# A nanobody against the flavodoxin domain of protoporphyrinogen IX oxidase

The starting design is a nanobody that rests all three CDR loops and part of its framework on the flavodoxin domain of a clostridial menaquinone-dependent protoporphyrinogen IX oxidase. Every structure and outcome here comes from a prediction model, and no binding has been measured.

Target: MKTLIIYTSQTGFTKRYAEWLAERMSGDLLDLKNAQKKSADYFKDYDAICYGGWAMAGNIVKCKWFLEKAVNWKNKRLAMFCVGGSPNDNPDVEIFLQNALTDEQKKYIRVFYCQGGFNYEKVV

Starting nanobody: QVQLVETGGGLVQPGGSLRLSCTASGFTFSRYGMTWYRQAPGKQRELVAVIDNSGGETNYTDSVRGRFTISRDNTKNMVYLQMNSLKPEDTAVYYCNVDFYKSWGQGTQVTVSS

Here is the predicted structure of the unmutated complex.
């Protein structure tokens, strides 16, 4: 399975998680600015595409580009992740994730949350 | 209801210092990460500094790294931003925010000018 991890990061927390995820999945890593410059052909050989960003004002930062592209990628495994400073068991995490996607988008995109930090081996 | 009140802004000369405070209420403060943002006139709001729920992990945007320090006091429900070596480009309204919260407080104005 060929996997692409796309991310936006302002402070490095999201980048560190994206790097960890790409290594764990043996996937390719690409920041959003560079992803926006790629032609459609660049993405065609990926079986899975994941986008990640920081939680800001109840949204995943700059996710609109990914969500617009995802309409044309329904044959792929698609996911988003959100990084924040709160523990994964905070009840507002589930509420945020439920509101991150429309009911239609939930049919073909998964979303999950990660607390930013240095101890990724202990984050479930 | 979540309430976030930013204080401590003001007018300072370049090279000066300010300490911003954010008083938080309406949620279990120690279970949430906190973030300072800023917005200069005509620009988008940008992330400045982040701190995890315990205060053990912090990070900064590159333009303030080494000059600004974020901290929190979970016994007082406060988050702080110590700003040293201030520059004119730090002029902005500064906002604190809590993970997942969709609304913004009034912020506190920081103006760095001679």
């Amino acid at each position: 399975m060929k996997t692409l991890i796309i991310y936006t990061s302002q402070t490095g927390f999201t980048k560190r998680y994206a790097e960890w995820l790409a290594e764990r999945m043996s996937g390719d890593l690409l920041d959003l600015k560079n992803a926006q410059k790629k032609s459609a052909d660049y993405f065609k050989d990926y079986d899975a595409i994941c986008y990640g960003g920081w939680a800001m004002a109840g949204n995943i930062v700059k996710c609109k580009w990914f969500l617009e592209k995802a309409v044309n990628w329904k044959n792929k495994r698609l996911a988003m992740f959100c990084v924040g400073g709160s523990p994964n068991d905070n009840p507002d995490v589930e509420i945020f994730l439920q509101n991150a996607l429309t009911d239609e988008q939930k049919k073909y995109i998964r979303v999950f949350y990660c607390q930013g930090g240095f101890n990724y081996e202990k984050v479930v | 209801q979540v309430q976030l009140v930013e204080t401590g802004g003001g007018l300072v000369q370049p090279g000066g210092s300010l300490r911003l405070s954010c008083t938080a209420s309406g949620f279990t403060f120690s279970r949430y990460g906190m973030t300072w943002y800023r917005q200069a006139p005509g620009k988008q709001r940008e992330l400045v500094a982040v701190i995890d729920n315990s205060g053990g992990e912090t990070n900064y945007t590159d333009s303030v790294r080494g000059r600004f320090t974020i901290s929190r006091d979970n016994t007082k429900n406060m988050v702080y931003l110590q700003m040293n070596s201030l520059k004119p480009e730090d002029t902005a309204v500064y906002y604190c925010n809590v993970d997942f919260y969709k609304s913004w407080g009034q912020g506190t104005q920081v103006t760095v000018s001679s």

Residues are numbered sequentially along each chain, with no antibody scheme. The binder's Arg31, Gly33, Asn53 and Asp99 line the target loop from Gly85 to Asn90. Its Tyr32 and Phe100 meet the helix bearing the target's Asp92, while its framework covers the target's Trp54 and Met56. Each trial mutates the parent, meaning the best design so far.

## Along the target's Gly85 loop and Asp92 helix

Q: What do G33P in CDR1 and N53S in CDR2 do?

A: They are expected to reduce affinity sharply, and the model cannot place the variant reliably. In the parent, Gly33 hydrogen-bonds through its backbone to the target's Ser86, and Asn53 bonds to the target's Gly85 and Gln115. Proline lacks a backbone NH and serine has less reach, so either could be responsible.

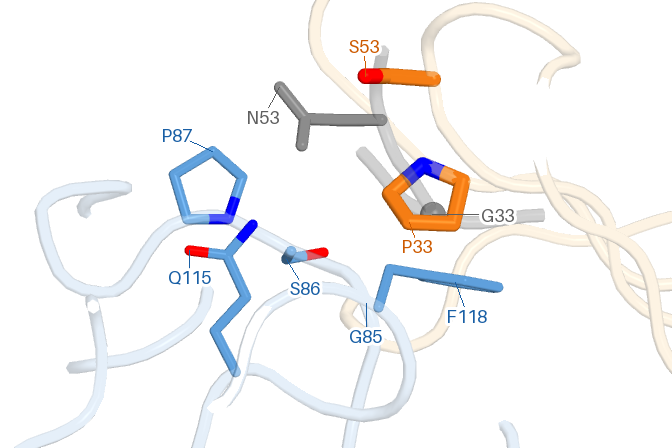
G33P and N53S beside the target's Gly85, Ser86 and Gln115, with old side chains gray, new ones orange and target residues blue. These views use one predicted model apiece and draw its polar contacts as dashes; the discussion ignores those that don't recur across predictions.

Q: How do F100Y and Y101L in CDR3 fare?

A: The pair underperforms in silico. Phe100 packs against the target's Ser86, Asp92, Val93, Phe96 and Tyr113, but tyrosine keeps only Asp92 and Phe96. Its hydroxyl may suit this largely nonpolar pocket poorly. Leu101, like the tyrosine before it, only grazes the target.

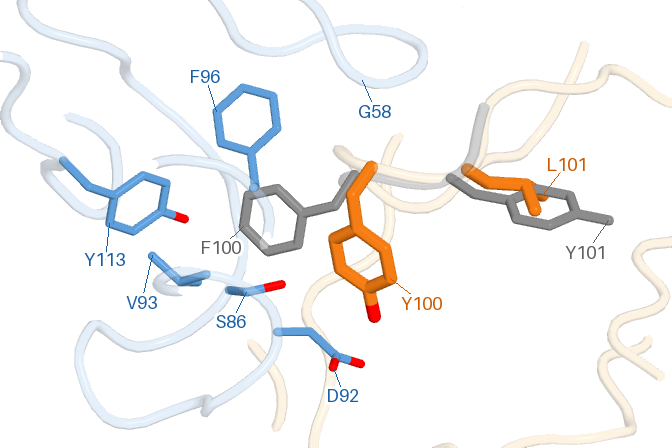
F100Y and Y101L with the target's Val93, Phe96 and Tyr113.

Q: What about Y32H and T35Q, both in CDR1?

A: This variant is predicted to bind more tightly and becomes the parent. His32 keeps tyrosine's hydrogen bond to the target's Asp92 and adds one to Asn90. Thr35 hardly reached the target, whereas the longer Gln35 bonds to the backbone of its Ala55. The binder's Tyr101 also gains a bond to Asp92. Better polar pairing probably helps, though the mutations cannot be credited separately.

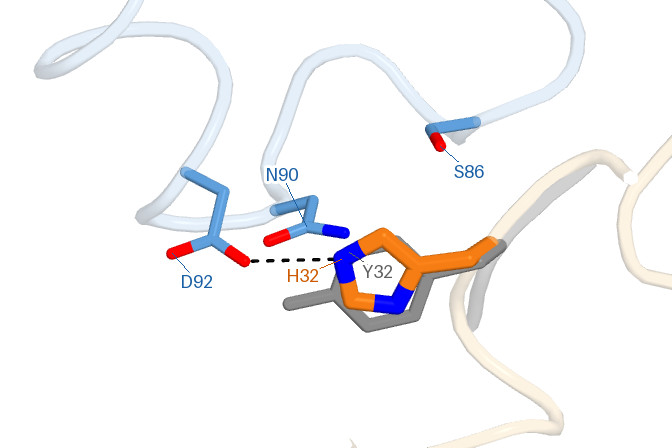
Y32H with the target's Ser86, Asn90 and Asp92.

Q: What happens with F100D and Y101T in CDR3?

A: The design comes out far behind in the prediction. Asp100 only skims the pocket phenylalanine filled, and Thr101 loses the bond to the target's Asp92. A carboxylate is probably unwelcome between that acidic residue and nonpolar side chains.

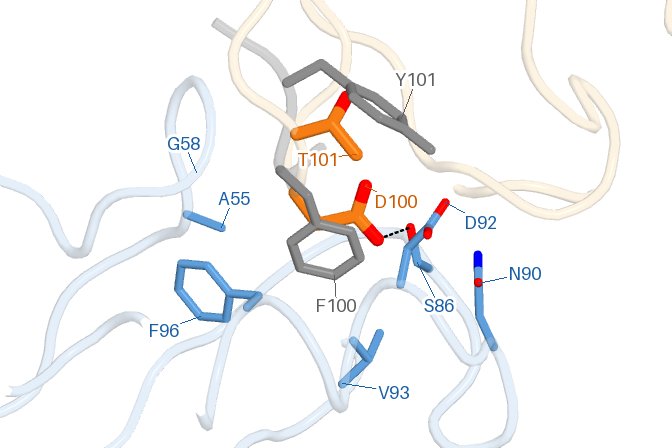
F100D and Y101T near the target's Asp92, Val93 and Phe96.

## CDR1, CDR2 and their neighbours

Q: Does combining G33Q in CDR1 with N59Y in CDR2 help?

A: No, much weaker binding is predicted. Gln33 retains its backbone bond and adds contacts with the target's Gly84 and Gly85, but the binder's Asn53 loses the target's Gln115. Tyr59 trades asparagine's backbone partner, the target's Thr11, for Gln10 and leaves Phe13. The extra bulk may displace CDR2.

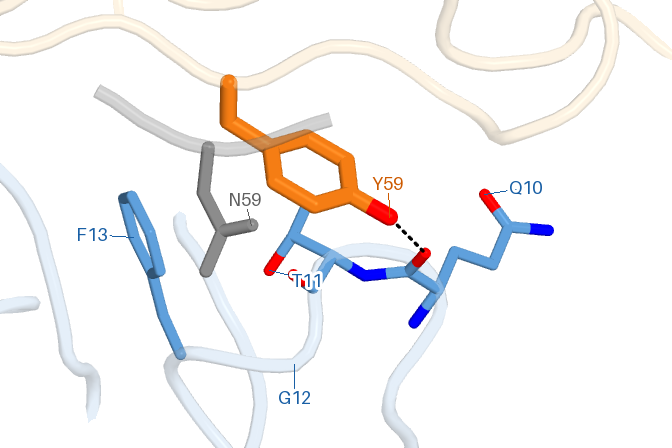
N59Y with the target's Gln10, Thr11 and Phe13.

Q: How does G33M in CDR1 do alongside Y101G in CDR3?

A: It underperforms heavily in silico, with no dependable pose. Methionine may crowd the target's Gly85 loop, which Gly33 approaches closely. Gly101 also removes the side chain that bonded to the target's Asp92, so the cause is uncertain.

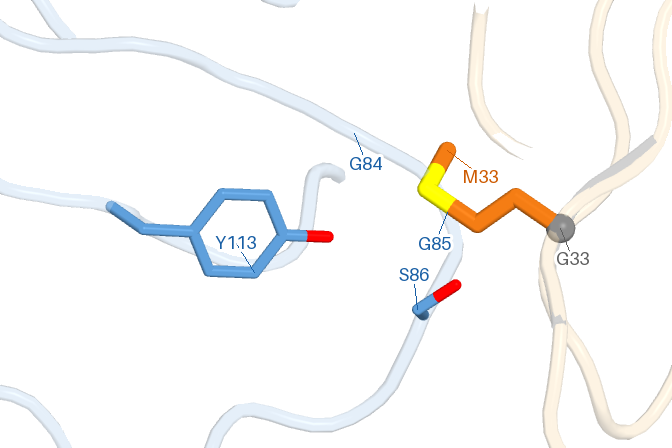
G33M, laid onto the parent's pose, beside the target's Gly84, Gly85 and Ser86.

Q: And I51S in CDR2 with F100K in CDR3?

A: A large loss of affinity is expected, and the complex cannot be modelled with confidence. Ile51 has little contact with the target, but may support the nanobody's fold. Lysine would put a charge into the pocket Phe100 occupies, plausibly at a high cost.

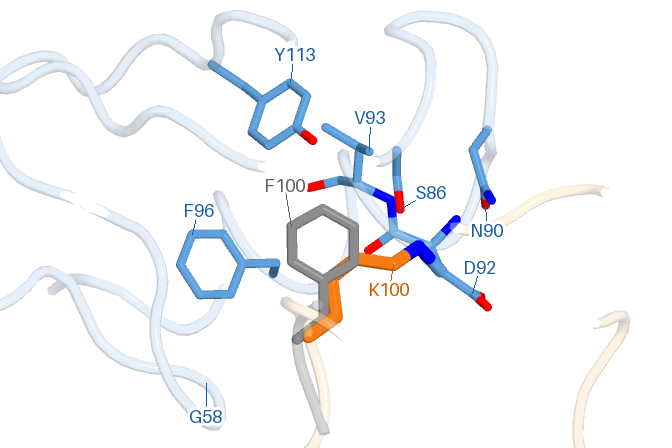
F100K with the target's Asp92, Val93, Phe96 and Tyr113.

Q: What follows from H32Y in CDR1 and N53P in CDR2?

A: The variant is predicted to bind far more weakly. The restored Tyr32 bonds to the target's Asp92 but only packs against Asn90. Pro53 still touches the target's Pro87 but loses the bonds to Gly85 and Gln115, as might be expected without a backbone NH or side-chain amide.

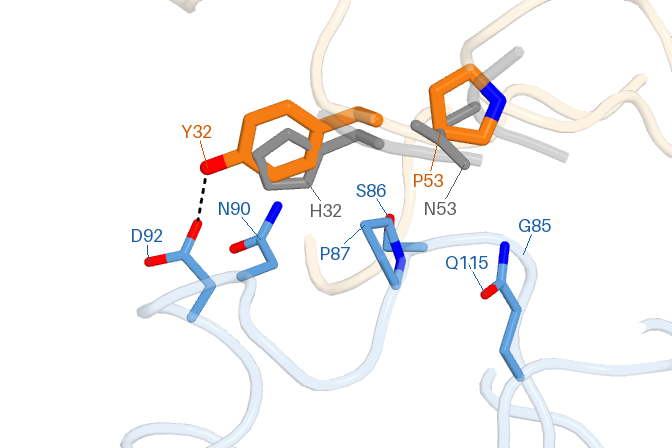
H32Y and N53P with the target's Gly85, Asn90, Asp92 and Gln115.

Q: What is the effect of G33M in CDR1 with E57T in CDR2?

A: They come out behind in the prediction. Met33 keeps the bond to the target's Ser86 and presses on Gly84 and Gly85. Thr57 touches the target's Phe13, where glutamate lay against Gly117 and Phe118. As with Gln33, the binder's Asn53 loses its bond to Gln115, suggesting that a side chain at 33 disturbs CDR2.

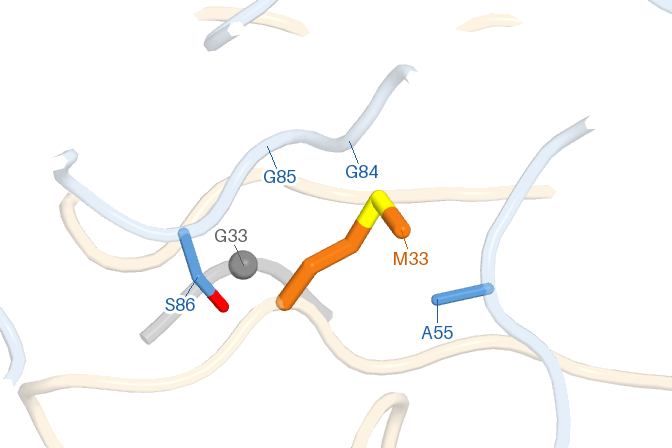
G33M with the target's Gly84, Gly85 and Ser86.

Q: Where do Q35T in CDR1 and V50Q in CDR2 leave the design?

A: The pair is expected to reduce affinity. Returning to Thr35 gives up the bond to the target's Ala55 backbone. Gln50 stays against the target's Phe13, as valine did, and adds a bond to Thr11, which apparently does not compensate.

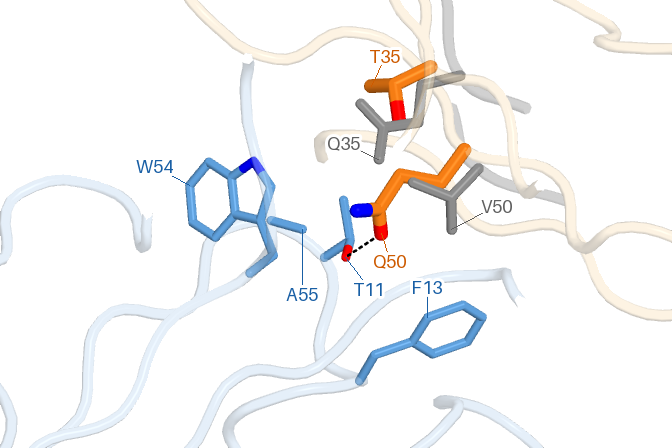
V50Q and Q35T with the target's Thr11, Phe13 and Ala55.

## CDR3 and the surrounding contacts

Q: What do F100Y and Y101F in CDR3 do together?

A: They underperform by a wide margin in silico. Tyr100 loses phenylalanine's contacts with the target's Ala55 and Tyr113. Phe101, lacking a hydroxyl, no longer bonds to the target's Asp92, and the binder's His32 lets go of Asn90. Keeping both rings aromatic does not seem to be enough.

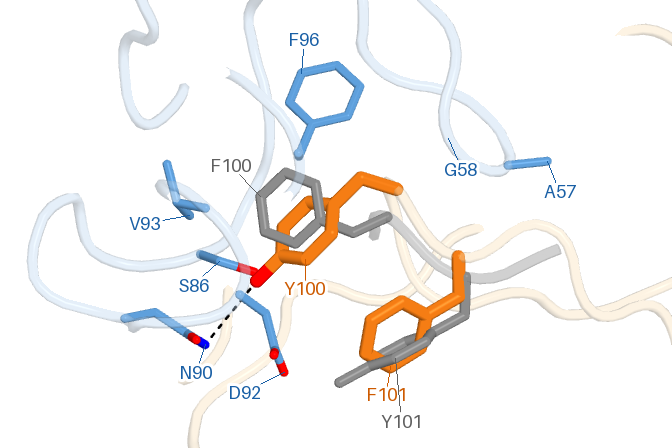
F100Y and Y101F near the target's Asn90, Asp92 and Phe96.

Q: How do D99E and Y101G in CDR3 compare with the parent?

A: They are expected to enhance affinity, and both are carried forward. Glu99 keeps aspartate's hydrogen bonds to the target's Gly85 and Ser86, while its extra methylene brings it within bonding reach of Tyr113. Gly101 gives up the target's Asp92 but pairs backbone to backbone with Ala57 and Gly58, perhaps helped by glycine's flexibility. Either mutation may contribute, and the result points toward Met33 as the trouble in the earlier Y101G trial.

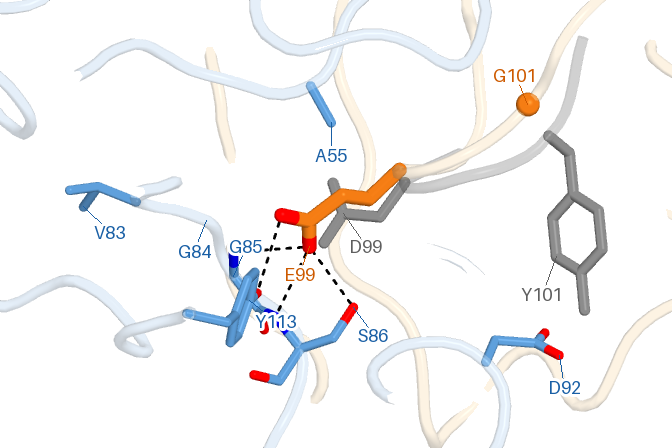
D99E and Y101G with the target's Gly85, Ser86, Asp92 and Tyr113.

Q: What comes of R31N in CDR1 and F100I in CDR3?

A: The prediction puts them far behind. Asn31 keeps the backbone bond to the target's Asn90 but loses arginine's salt bridge to Asp89. Ile100 touches only the target's Asp92 and Phe96, probably underfilling the pocket.

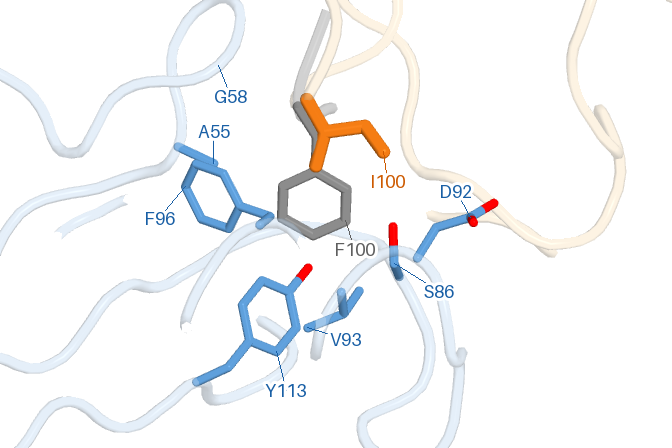
F100I with the target's Asp92, Val93, Phe96 and Tyr113.

Q: What about N59L in CDR2 and E99Y in CDR3?

A: Affinity is expected to fall steeply, and no trustworthy pose emerges. Leucine's side chain cannot replace Asn59's hydrogen bond to the target's Thr11 backbone. Tyrosine is probably too bulky to reproduce Glu99's bonds to the target's Gly85, Ser86 and Tyr113.

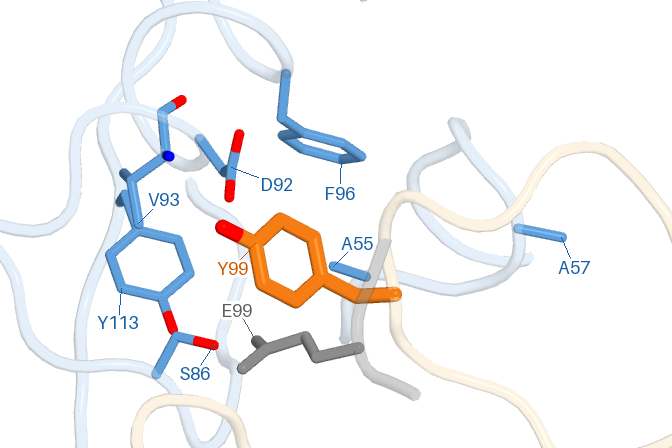
E99Y with the target's Ser86 and Tyr113.

Q: Do H32R in CDR1 and E57S in CDR2 pay off?

A: No, the variant is predicted to bind much more weakly. Arg32 forms a salt bridge with the target's Asp92 but drops histidine's bond to Asn90. The short Ser57 only brushes the target's Gly117, where glutamate packed. Some framework contacts with the target's Trp54 and Met56 also vanish, so a new charge pair may not offset a poorer overall fit.

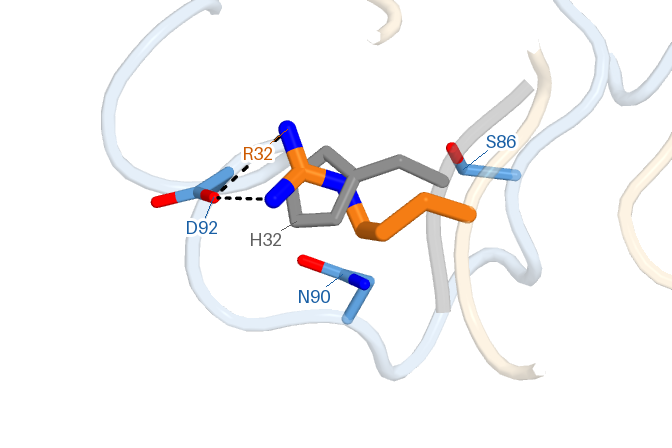
H32R with the target's Asn90 and Asp92.

Q: How do N53L in CDR2 and F100G in CDR3 perform?

A: They fall far behind in the prediction, which finds no convincing pose. Leucine cannot make Asn53's side-chain bond to the target's Gln115, and glycine would leave the Phe100 pocket empty. Both losses could matter.

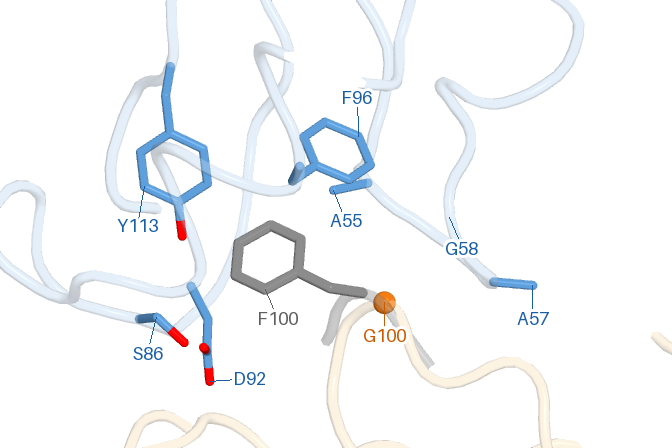
F100G with the target's Asp92, Phe96 and Tyr113.

Q: What happens with V50Q in CDR2 and F100I in CDR3?

A: This combination greatly underperforms in silico. Gln50 bonds to the target's Thr11 but loses valine's packing on Phe13. Ile100 again reaches only the target's Asp92 and Phe96, and the binder's Glu99 again shifts toward the target's Ala57 and Gly58. The repeat suggests that the phenyl ring helps position CDR3.

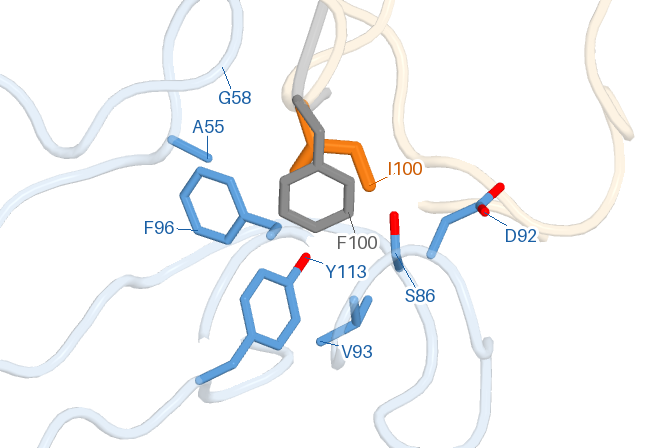
F100I with the target's Ala55, Asp92, Phe96 and Tyr113.

## The whole interface

The best design carries Y32H, T35Q, D99E and Y101G. It is predicted to bind far more tightly than the start, with a confidently modelled interface.

Final nanobody: QVQLVETGGGLVQPGGSLRLSCTASGFTFSRHGMQWYRQAPGKQRELVAVIDNSGGETNYTDSVRGRFTISRDNTKNMVYLQMNSLKPEDTAVYYCNVEFGKSWGQGTQVTVSS

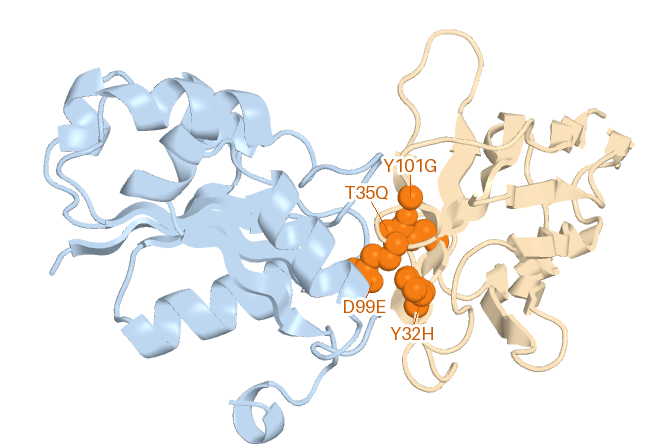
The final complex, with the target pale blue, the binder pale orange and side chains that differ from the start as orange spheres.

Because mutations came in pairs, preferences at single positions are inferences. The predictions favor phenylalanine at binder position 100, filling the pocket by the target's Val93, Phe96 and Tyr113. Around it they favor polar groups of the right length: Glu99 for the target's Gly85, Ser86 and Tyr113, His32 for Asn90 and Asp92, and Gln35 for the Ala55 backbone. Glycine suits binder positions 33 and 101, where backbone meets the target directly.

The predictions also favor keeping the binder's Arg31 opposite Asp89, Asn53 by Gly85 and Gln115, Val50 and Asn59 by Thr11 and Phe13, and Glu57 by Gly117. They argue against any side chain at 33, against charged, smaller or hydroxyl-bearing replacements for Phe100, and against gaining a new contact at the expense of those already in place.